Q: The target is 5-formyltetrahydrofolate cyclo-ligase from Pseudomonadota: MKPDNKKELLRKEMKKKRSSLDNAARNEKSRKIIETLCRTKEFEQSNTVFCYVSYMDEVETNLVINHILRNNLKLYVPKIINNEEMIAIRLSNLSDLEPDKIGILTPKTGEILLEPIDVVITPGLGFTRKCERLGYGRGYYDRWFSKNSVKTKIGVAFEIQITDNLPVEKTDVPMDMLITEKNTINMQ

The starting nanobody, numbered sequentially rather than by an antibody scheme, is: QVQLQESGGGLVQAGGSLRLSCAASGTILRVNAMGWYRQAPGKERELVAGILDSGVTSYADSVKGRFTISRDNAKNTVYLQMNSLKPEDTAVYYCAVLVLLRGRGGLVGYYWGQGTQVTVSS

Here is the predicted structure of the unmutated complex.
Amino acid sequence: MKPDNKKELLRKEMKKKRSSLDNAARNEKSRKIIETLCRTKEFEQSNTVFCYVSYMDEVETNLVINHILRNNLKLYVPKIINNEEMIAIRLSNLSDLEPDKIGILTPKTGEILLEPIDVVITPGLGFTRKCERLGYGRGYYDRWFSKNSVKTKIGVAFEIQITDNLPVEKTDVPMDMLITEKNTINMQ
Amino acid sequence: QVQLQESGGGLVQAGGSLRLSCAASGTILRVNAMGWYRQAPGKERELVAGILDSGVTSYADSVKGRFTISRDNAKNTVYLQMNSLKPEDTAVYYCAVLVLLRGRGGLVGYYWGQGTQVTVSS
């Protein structure tokens, strides 16, 4: 089976697993993940953060986003420009968020990123205990990482998204650490 | 090893124009992002304008409609055309770049220029 076909089959499997969490479970597990994230040395020492605005079945990020803004840290959020490009754009006020064409909240305008990022909080469909990441299939984060200076890449996922086997390609960027509601894993 | 050569600052009367340039040279595979910050005395440094390798731009609200950023990828050079200058634009302007370094396994470096004084007299 070709690598692209293996990944797509795994993406379908992981999407089913993630969607099996009801809203209450997703909320509670997300809270645990974000509490653990905020206690890490890497996050506590950060001044600049790139964090996705959670959509549908993802680990919910509203708590960490509110924490960043409340503590006057610099927050950048993703903005999809086209089918191949995601940029990081500054978010200073939650009121600036608007749905894009698929419903993901993003600012319409704002400062582009022209500085290093201390922490990236990274979504995915699946992760391994070696901090390898299976994304949604568009390559947005892997390409974004190739263009930007990042101190720490943190994957956030529910434990059910952990898998033993992931086809890995040379362009795939692993995380530096992975946080679930049950575990914290550092890549070494 | 990336060097930034800045030019184009100086003294100008209110309503006038200046054009800043910043050329990046050295062990560069690609310049991923370029732009300017500015810092006036007693104020925090702020992003004035930026441009990504894709051509996406952003501007501070205070300069929108007056300043235009552009880049020449063949020369790894960014330009800031500053029109309708105001005394409030007086500051040191710092070029900043994010660079994919040649021969460093995909490392992205961040570099600043030495700064260029812009003074707008009333």

A: Every structure and effect on binding here comes from computation, not experiment.

Q: Is the nanobody variant I51→T/L98→K predicted to be the better binder?

A: Yes, predicted better, and it becomes the incumbent. In CDR3, L98 only grazes the target, whereas K98 hydrogen-bonds to target N148 and the backbone of L113. Its long, amine-tipped chain plausibly reaches polar groups that leucine cannot satisfy. Position 51 in CDR2 just brushes target I112 either way, though neither change is tested alone.

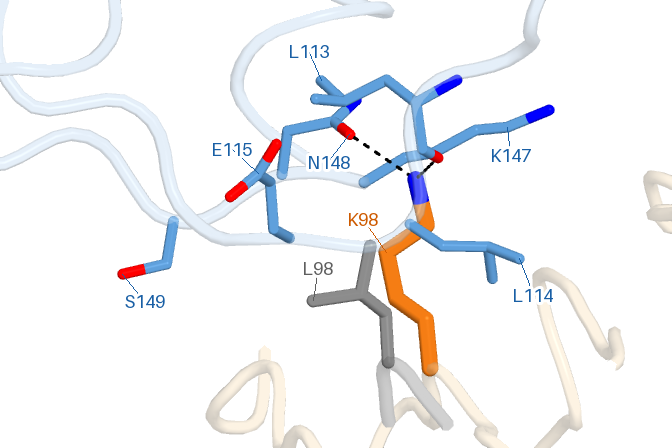
L98→K beside target L113, L114 and N148, with the old side chain gray, the new one orange and target residues blue. Only one of the repeated predictions is pictured each time, with dashes for its possible hydrogen bonds; the text counts only contacts that most of the models share.

Q: Is L100→I/L107→K predicted to strengthen or weaken binding?

A: Predicted to strengthen it, so both CDR3 changes carry forward. Neither leucine has a lasting contact; I100 now skims target S146 and K147, while K107 still has no steady partner. Binder D53 even loses its salt bridge to target K147, so the contacts do not explain the gain.

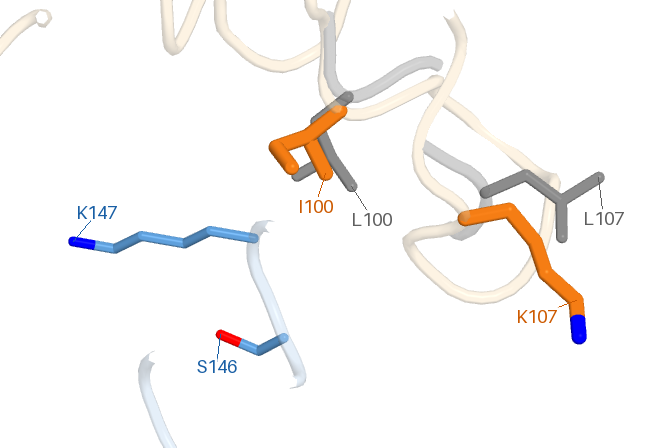
L100→I/L107→K with target S146 and K147.

Q: How would you classify T51→I/S58→N: affinity-enhancing, affinity-reducing or neutral?

A: Affinity-reducing, by prediction, so the incumbent stays. In CDR2, S58 rests against target I112 and hydrogen-bonds to its backbone. The longer N58 instead bonds to the backbone of target G110 and leans on E111. That may be a poor trade, since binder position 51 keeps the same faint contact.

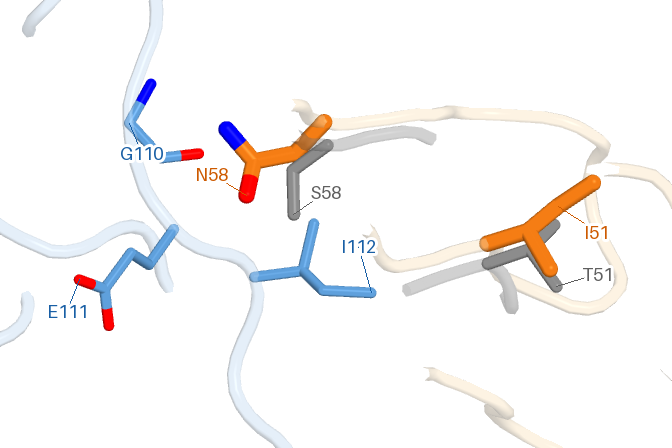
T51→I/S58→N with target G110, E111 and I112.

Q: Would you expect S58→E/G106→N to loosen the binder's hold?

A: Yes, it is predicted to loosen, and both changes are dropped. E58 lies against target T109, G110 and I112 but lacks serine's backbone bond, and a carboxylate cannot donate a hydrogen bond as a hydroxyl can. That loss is a plausible cause, as position 106 in CDR3 grazes target S146 before and after.

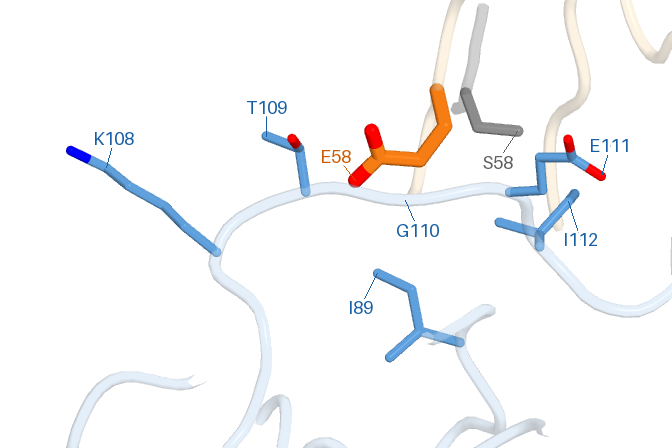
S58→E with target T109, G110 and I112.

Q: If we swap in N32→L/T51→I, does the binder hold on any differently?

A: Yes, it is predicted to hold on better, making this the incumbent. In CDR1, L32 sits against target K147 as N32 does, and leucine may better suit the lysine's hydrocarbon stem. Binder D53 regains its salt bridge to that lysine, and binder K98 bonds to its backbone. The restored I51 still only brushes target I112, and its share of the gain is unknown.

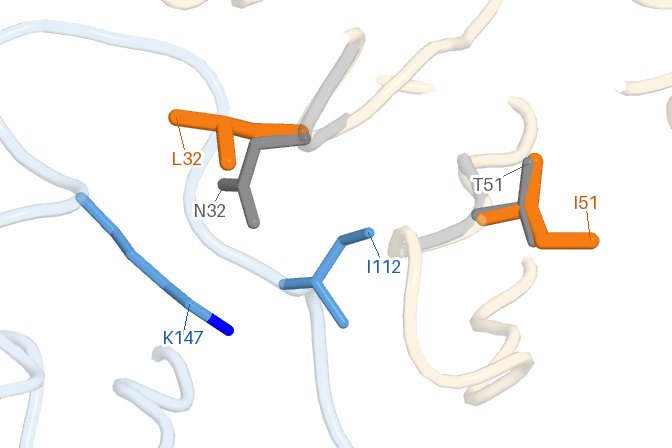
N32→L/T51→I with target I112 and K147.

Q: Is G50→N/S54→P predicted to be the better binder?

A: No, predicted far worse. In CDR2, N50 turns glycine's light touch into packing against target I112 and L114 and bonds to the I112 backbone, but binder S58 loses its own bond there. P54 gives up serine's slight contact with target I81 and E85, and binder D53's salt bridge disappears. Crowding or proline's rigidity may distort the loop.

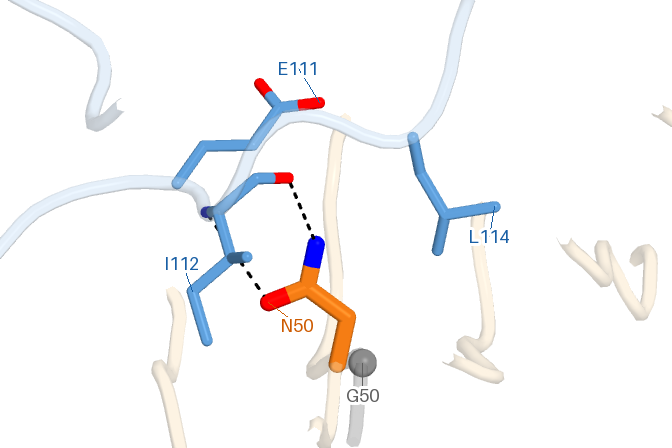
G50→N with target E111, I112 and L114.

Q: Should S54→T/S58→Y strengthen or weaken binding?

A: Neither; predicted binding stays about the same, and the incumbent remains. T54 settles against target I81, which serine only grazes. Y58 loses the backbone bond to target I112 but spreads over G110, E111 and I112, while binder L47 and V56 gain hydrophobic contacts. The added packing may make up for the missing bond.

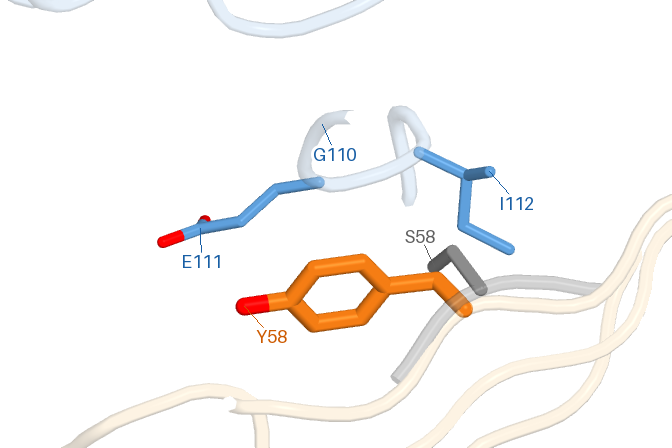
S58→Y with target G110, E111 and I112.

Q: Is I51→P/G106→D affinity-enhancing, affinity-reducing or neutral?

A: Strongly affinity-reducing in the prediction. P51 makes fuller contact than isoleucine, meeting target I112 and L114, while D106 loses glycine's faint touch on target S146. The binder also loses A33's packing on target L114, D53's salt bridge and S58's backbone bond. Proline, lacking a backbone amide hydrogen, may unsettle the start of CDR2.

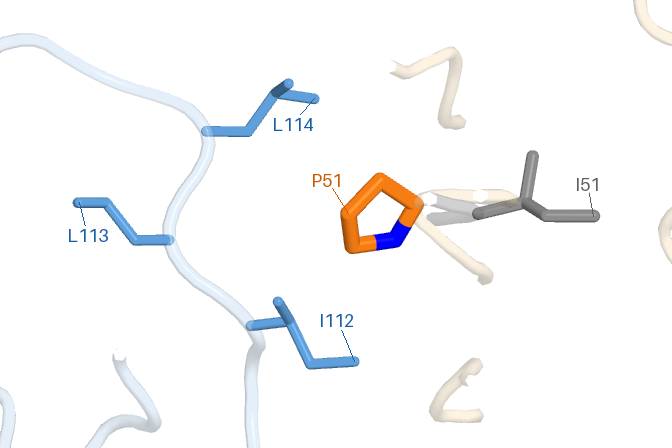
I51→P with target I112, L113 and L114.

Q: Would you expect G106→Y/V108→N to loosen the hold?

A: Yes, the modelled hold loosens greatly. In CDR3, V108 lies against target K147 and N148, but N108 keeps only N148, and binder K98 loses its bond to the K147 backbone. Y106 finds no steady partner. A polar amide probably covers the lysine's stem less well than valine, although either change could be responsible.

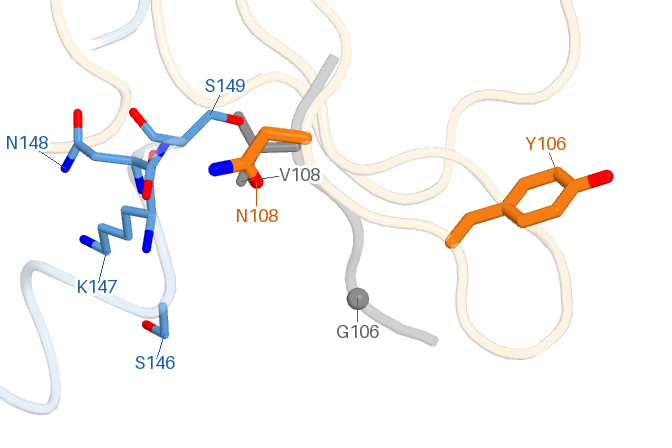
G106→Y/V108→N with target S146, K147 and N148.

Q: With L52→F/S54→K swapped in, does the binder hold on differently?

A: Yes, it is predicted to lose much of its hold. In CDR2, L52 contacts target I87 and I112, whereas F52 keeps only I87. K54 forms a salt bridge with target E85, which serine merely skims, but binder D53 and K98 lose their links to target K147. A new charge pair apparently cannot offset the disruption around it.

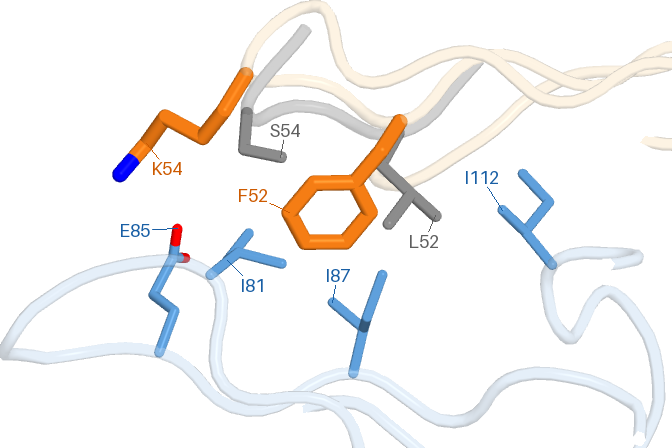
L52→F/S54→K with target E85, I87 and I112.

Q: Is S54→K/V108→A predicted to bind better than the incumbent?

A: No, predicted far worse. Here K54 rests on target E85 without a salt bridge, and the smaller A108 reaches target N148 but no longer K147. Binder D53 and K98 again let go of that lysine, suggesting that disengagement from it contributes.

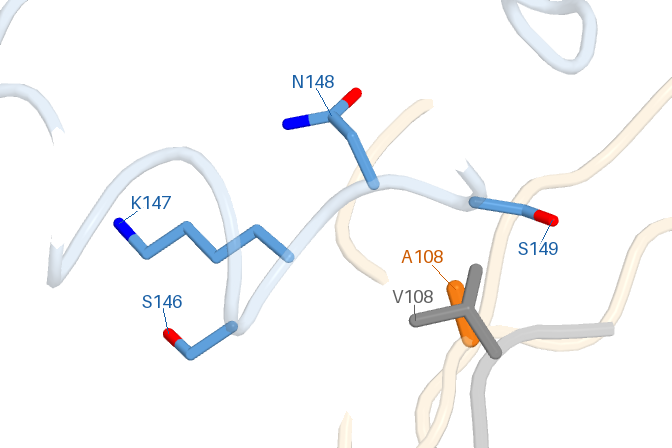
V108→A with target K147, N148 and S149.

Q: Is V108→A/Y110→T predicted to strengthen or weaken binding?

A: Predicted to weaken it sharply. In CDR3, Y110 lies across target L114, E115, P116 and S149 and bonds to the S149 backbone. T110 packs only against P116, with a bond to the L114 backbone. Since A108 retains valine's partners this time, losing the broad ring is the likelier cause.

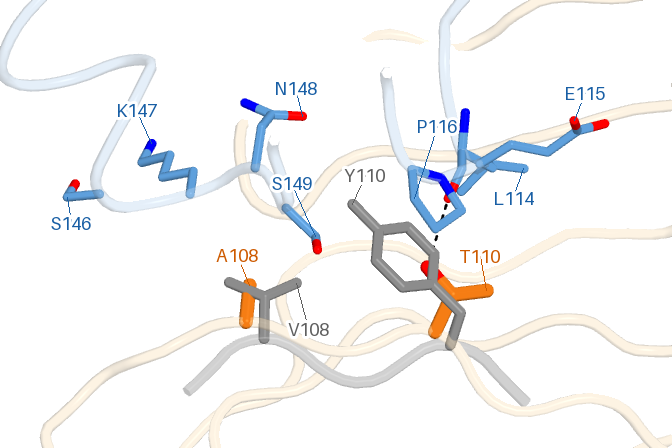
V108→A/Y110→T with target L114, P116, K147 and S149.

Q: Does G35→V/Y110→M class as affinity-enhancing, affinity-reducing or neutral?

A: Affinity-reducing, by a large computed margin. M110 scarcely reaches target L114 and loses tyrosine's other contacts, so a flexible chain seems a poor substitute for the ring. In CDR1, V35 presses on L114 where glycine only grazes it, but binder A33 and Y37 lose their packing there, and binder L52 leaves target I87.

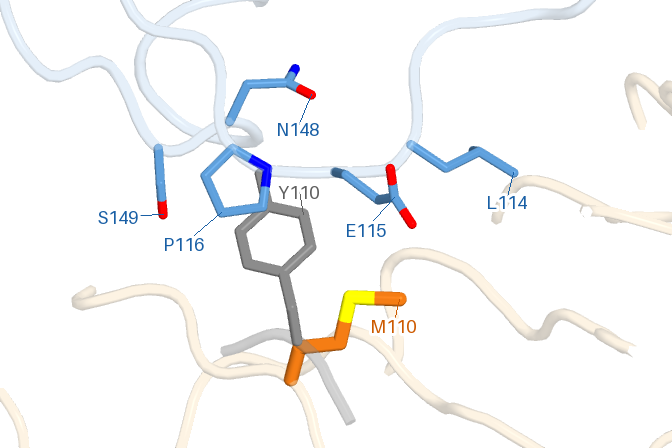
Y110→M with target L114, E115, P116 and S149.

Q: Would you expect A33→W/S54→E to loosen the hold?

A: Yes, it is predicted to loosen severely. The binder cannot be placed reliably, so the new contacts are unknown. In the incumbent, A33 of CDR1 sits against target L114, where tryptophan may not fit, and S54 is near target E85, which could repel glutamate.

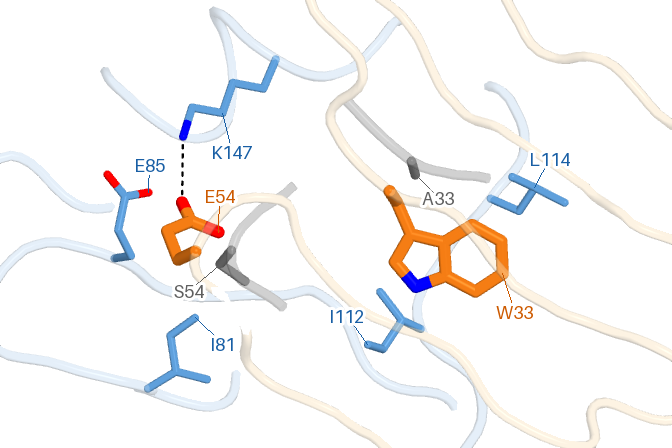
A33→W/S54→E with target I81, E85 and L114.

Q: If we swap in S58→M/Y110→R, does the hold change?

A: Yes, the predicted hold is far weaker, again without a trustworthy model of the complex. Methionine lacks the hydroxyl that lets S58 bond to target I112, and arginine puts a flexible, charged chain where Y110's ring covers target L114 and P116. Either could hurt, but that is inferred from the old contacts alone.

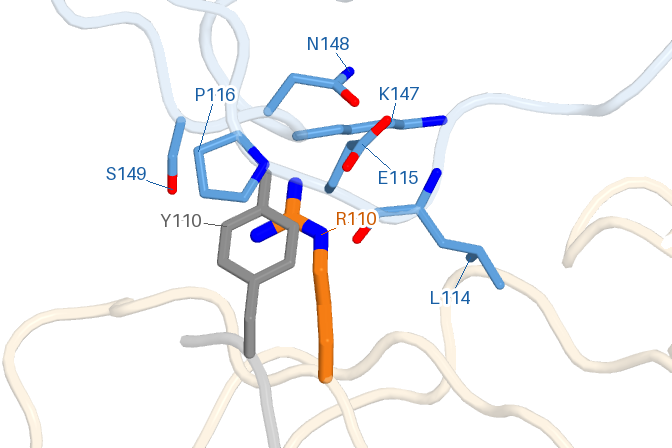
Y110→R with target L114, E115, P116 and S149.

Q: Is L52→W/V108→P predicted to be the better binder?

A: No, predicted far worse. W52 keeps target I112 but trades I87 for L113 and L114, bonding to the L113 backbone. Binder A33 loses its packing on L114, and binder D53 its salt bridge. The bulky ring may displace its neighbours, while P108, despite keeping valine's partners, may strain CDR3.

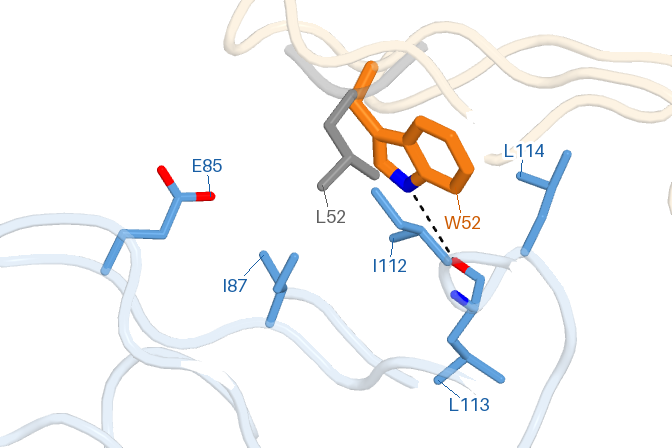
L52→W with target I87, I112, L113 and L114.

Q: Should I100→M/Y110→F strengthen or weaken binding?

A: Neither; predicted binding is about the same, so the incumbent stands. M100 brushes target S146 as isoleucine does. F110 loses the contact and hydrogen bond with target S149 but still covers L114, E115 and P116. The ring seems to matter more than the hydroxyl, though new contacts from binder Y37 and W112 to target E115 may compensate.

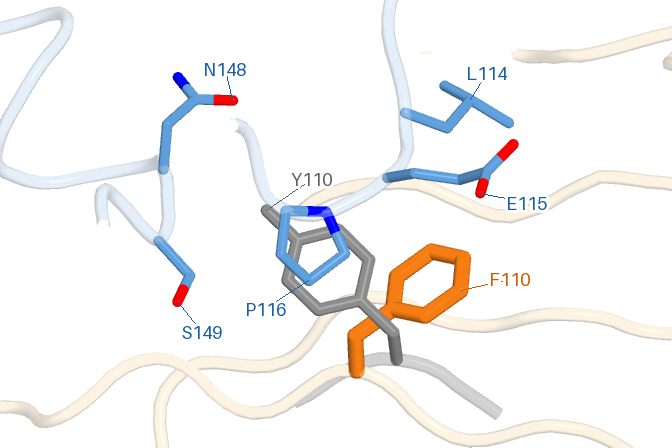
Y110→F with target L114, E115, P116 and S149.

Q: Which design comes out best overall?

A: The one carrying N32→L/L98→K/L100→I/L107→K, with position 51 back at isoleucine. It is predicted to bind far better than the start, with a confidently modelled interface. Its sequence is: QVQLQESGGGLVQAGGSLRLSCAASGTILRVLAMGWYRQAPGKERELVAGILDSGVTSYADSVKGRFTISRDNAKNTVYLQMNSLKPEDTAVYYCAVKVILRGRGGKVGYYWGQGTQVTVSS

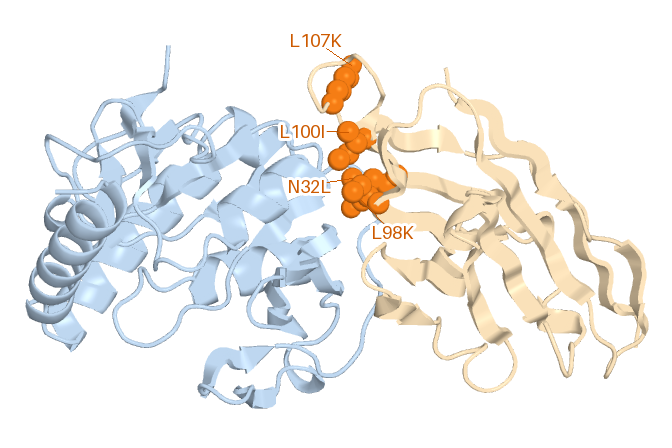
The whole final complex, with the target pale blue, the binder pale orange and side chains that differ from the start as orange spheres.

Q: What does this target want from a binder?

A: The predictions favor close packing and backbone hydrogen bonds along the target's E111–P116 loop and K147–S149 stretch. On the binder's CDR3, that means an aromatic ring at 110, tyrosine or phenylalanine, and a lysine at 98 reaching target N148 and nearby backbone. Around target K147, they favor nonpolar L32 and V108, with D53 supplying an opposite charge. Binder I100 and L107→K accompany a gain that contacts leave unexplained.

Along the loop, they favor binder L52 spanning target I87 and I112, and small A33 with framework Y37 against target L114. Binder position 58 suits serine for its bond to the target backbone, although tyrosine is tolerated alongside T54.

They disfavor variants with proline in CDR2, more bulk at binder 33, 35, 50 or 52, a charge at 54, a replacement for V108 or no ring at 110. Because the changes come in pairs, each preference is an inference, but new contacts repeatedly fail to pay when established ones around target I112, L114 and K147 give way.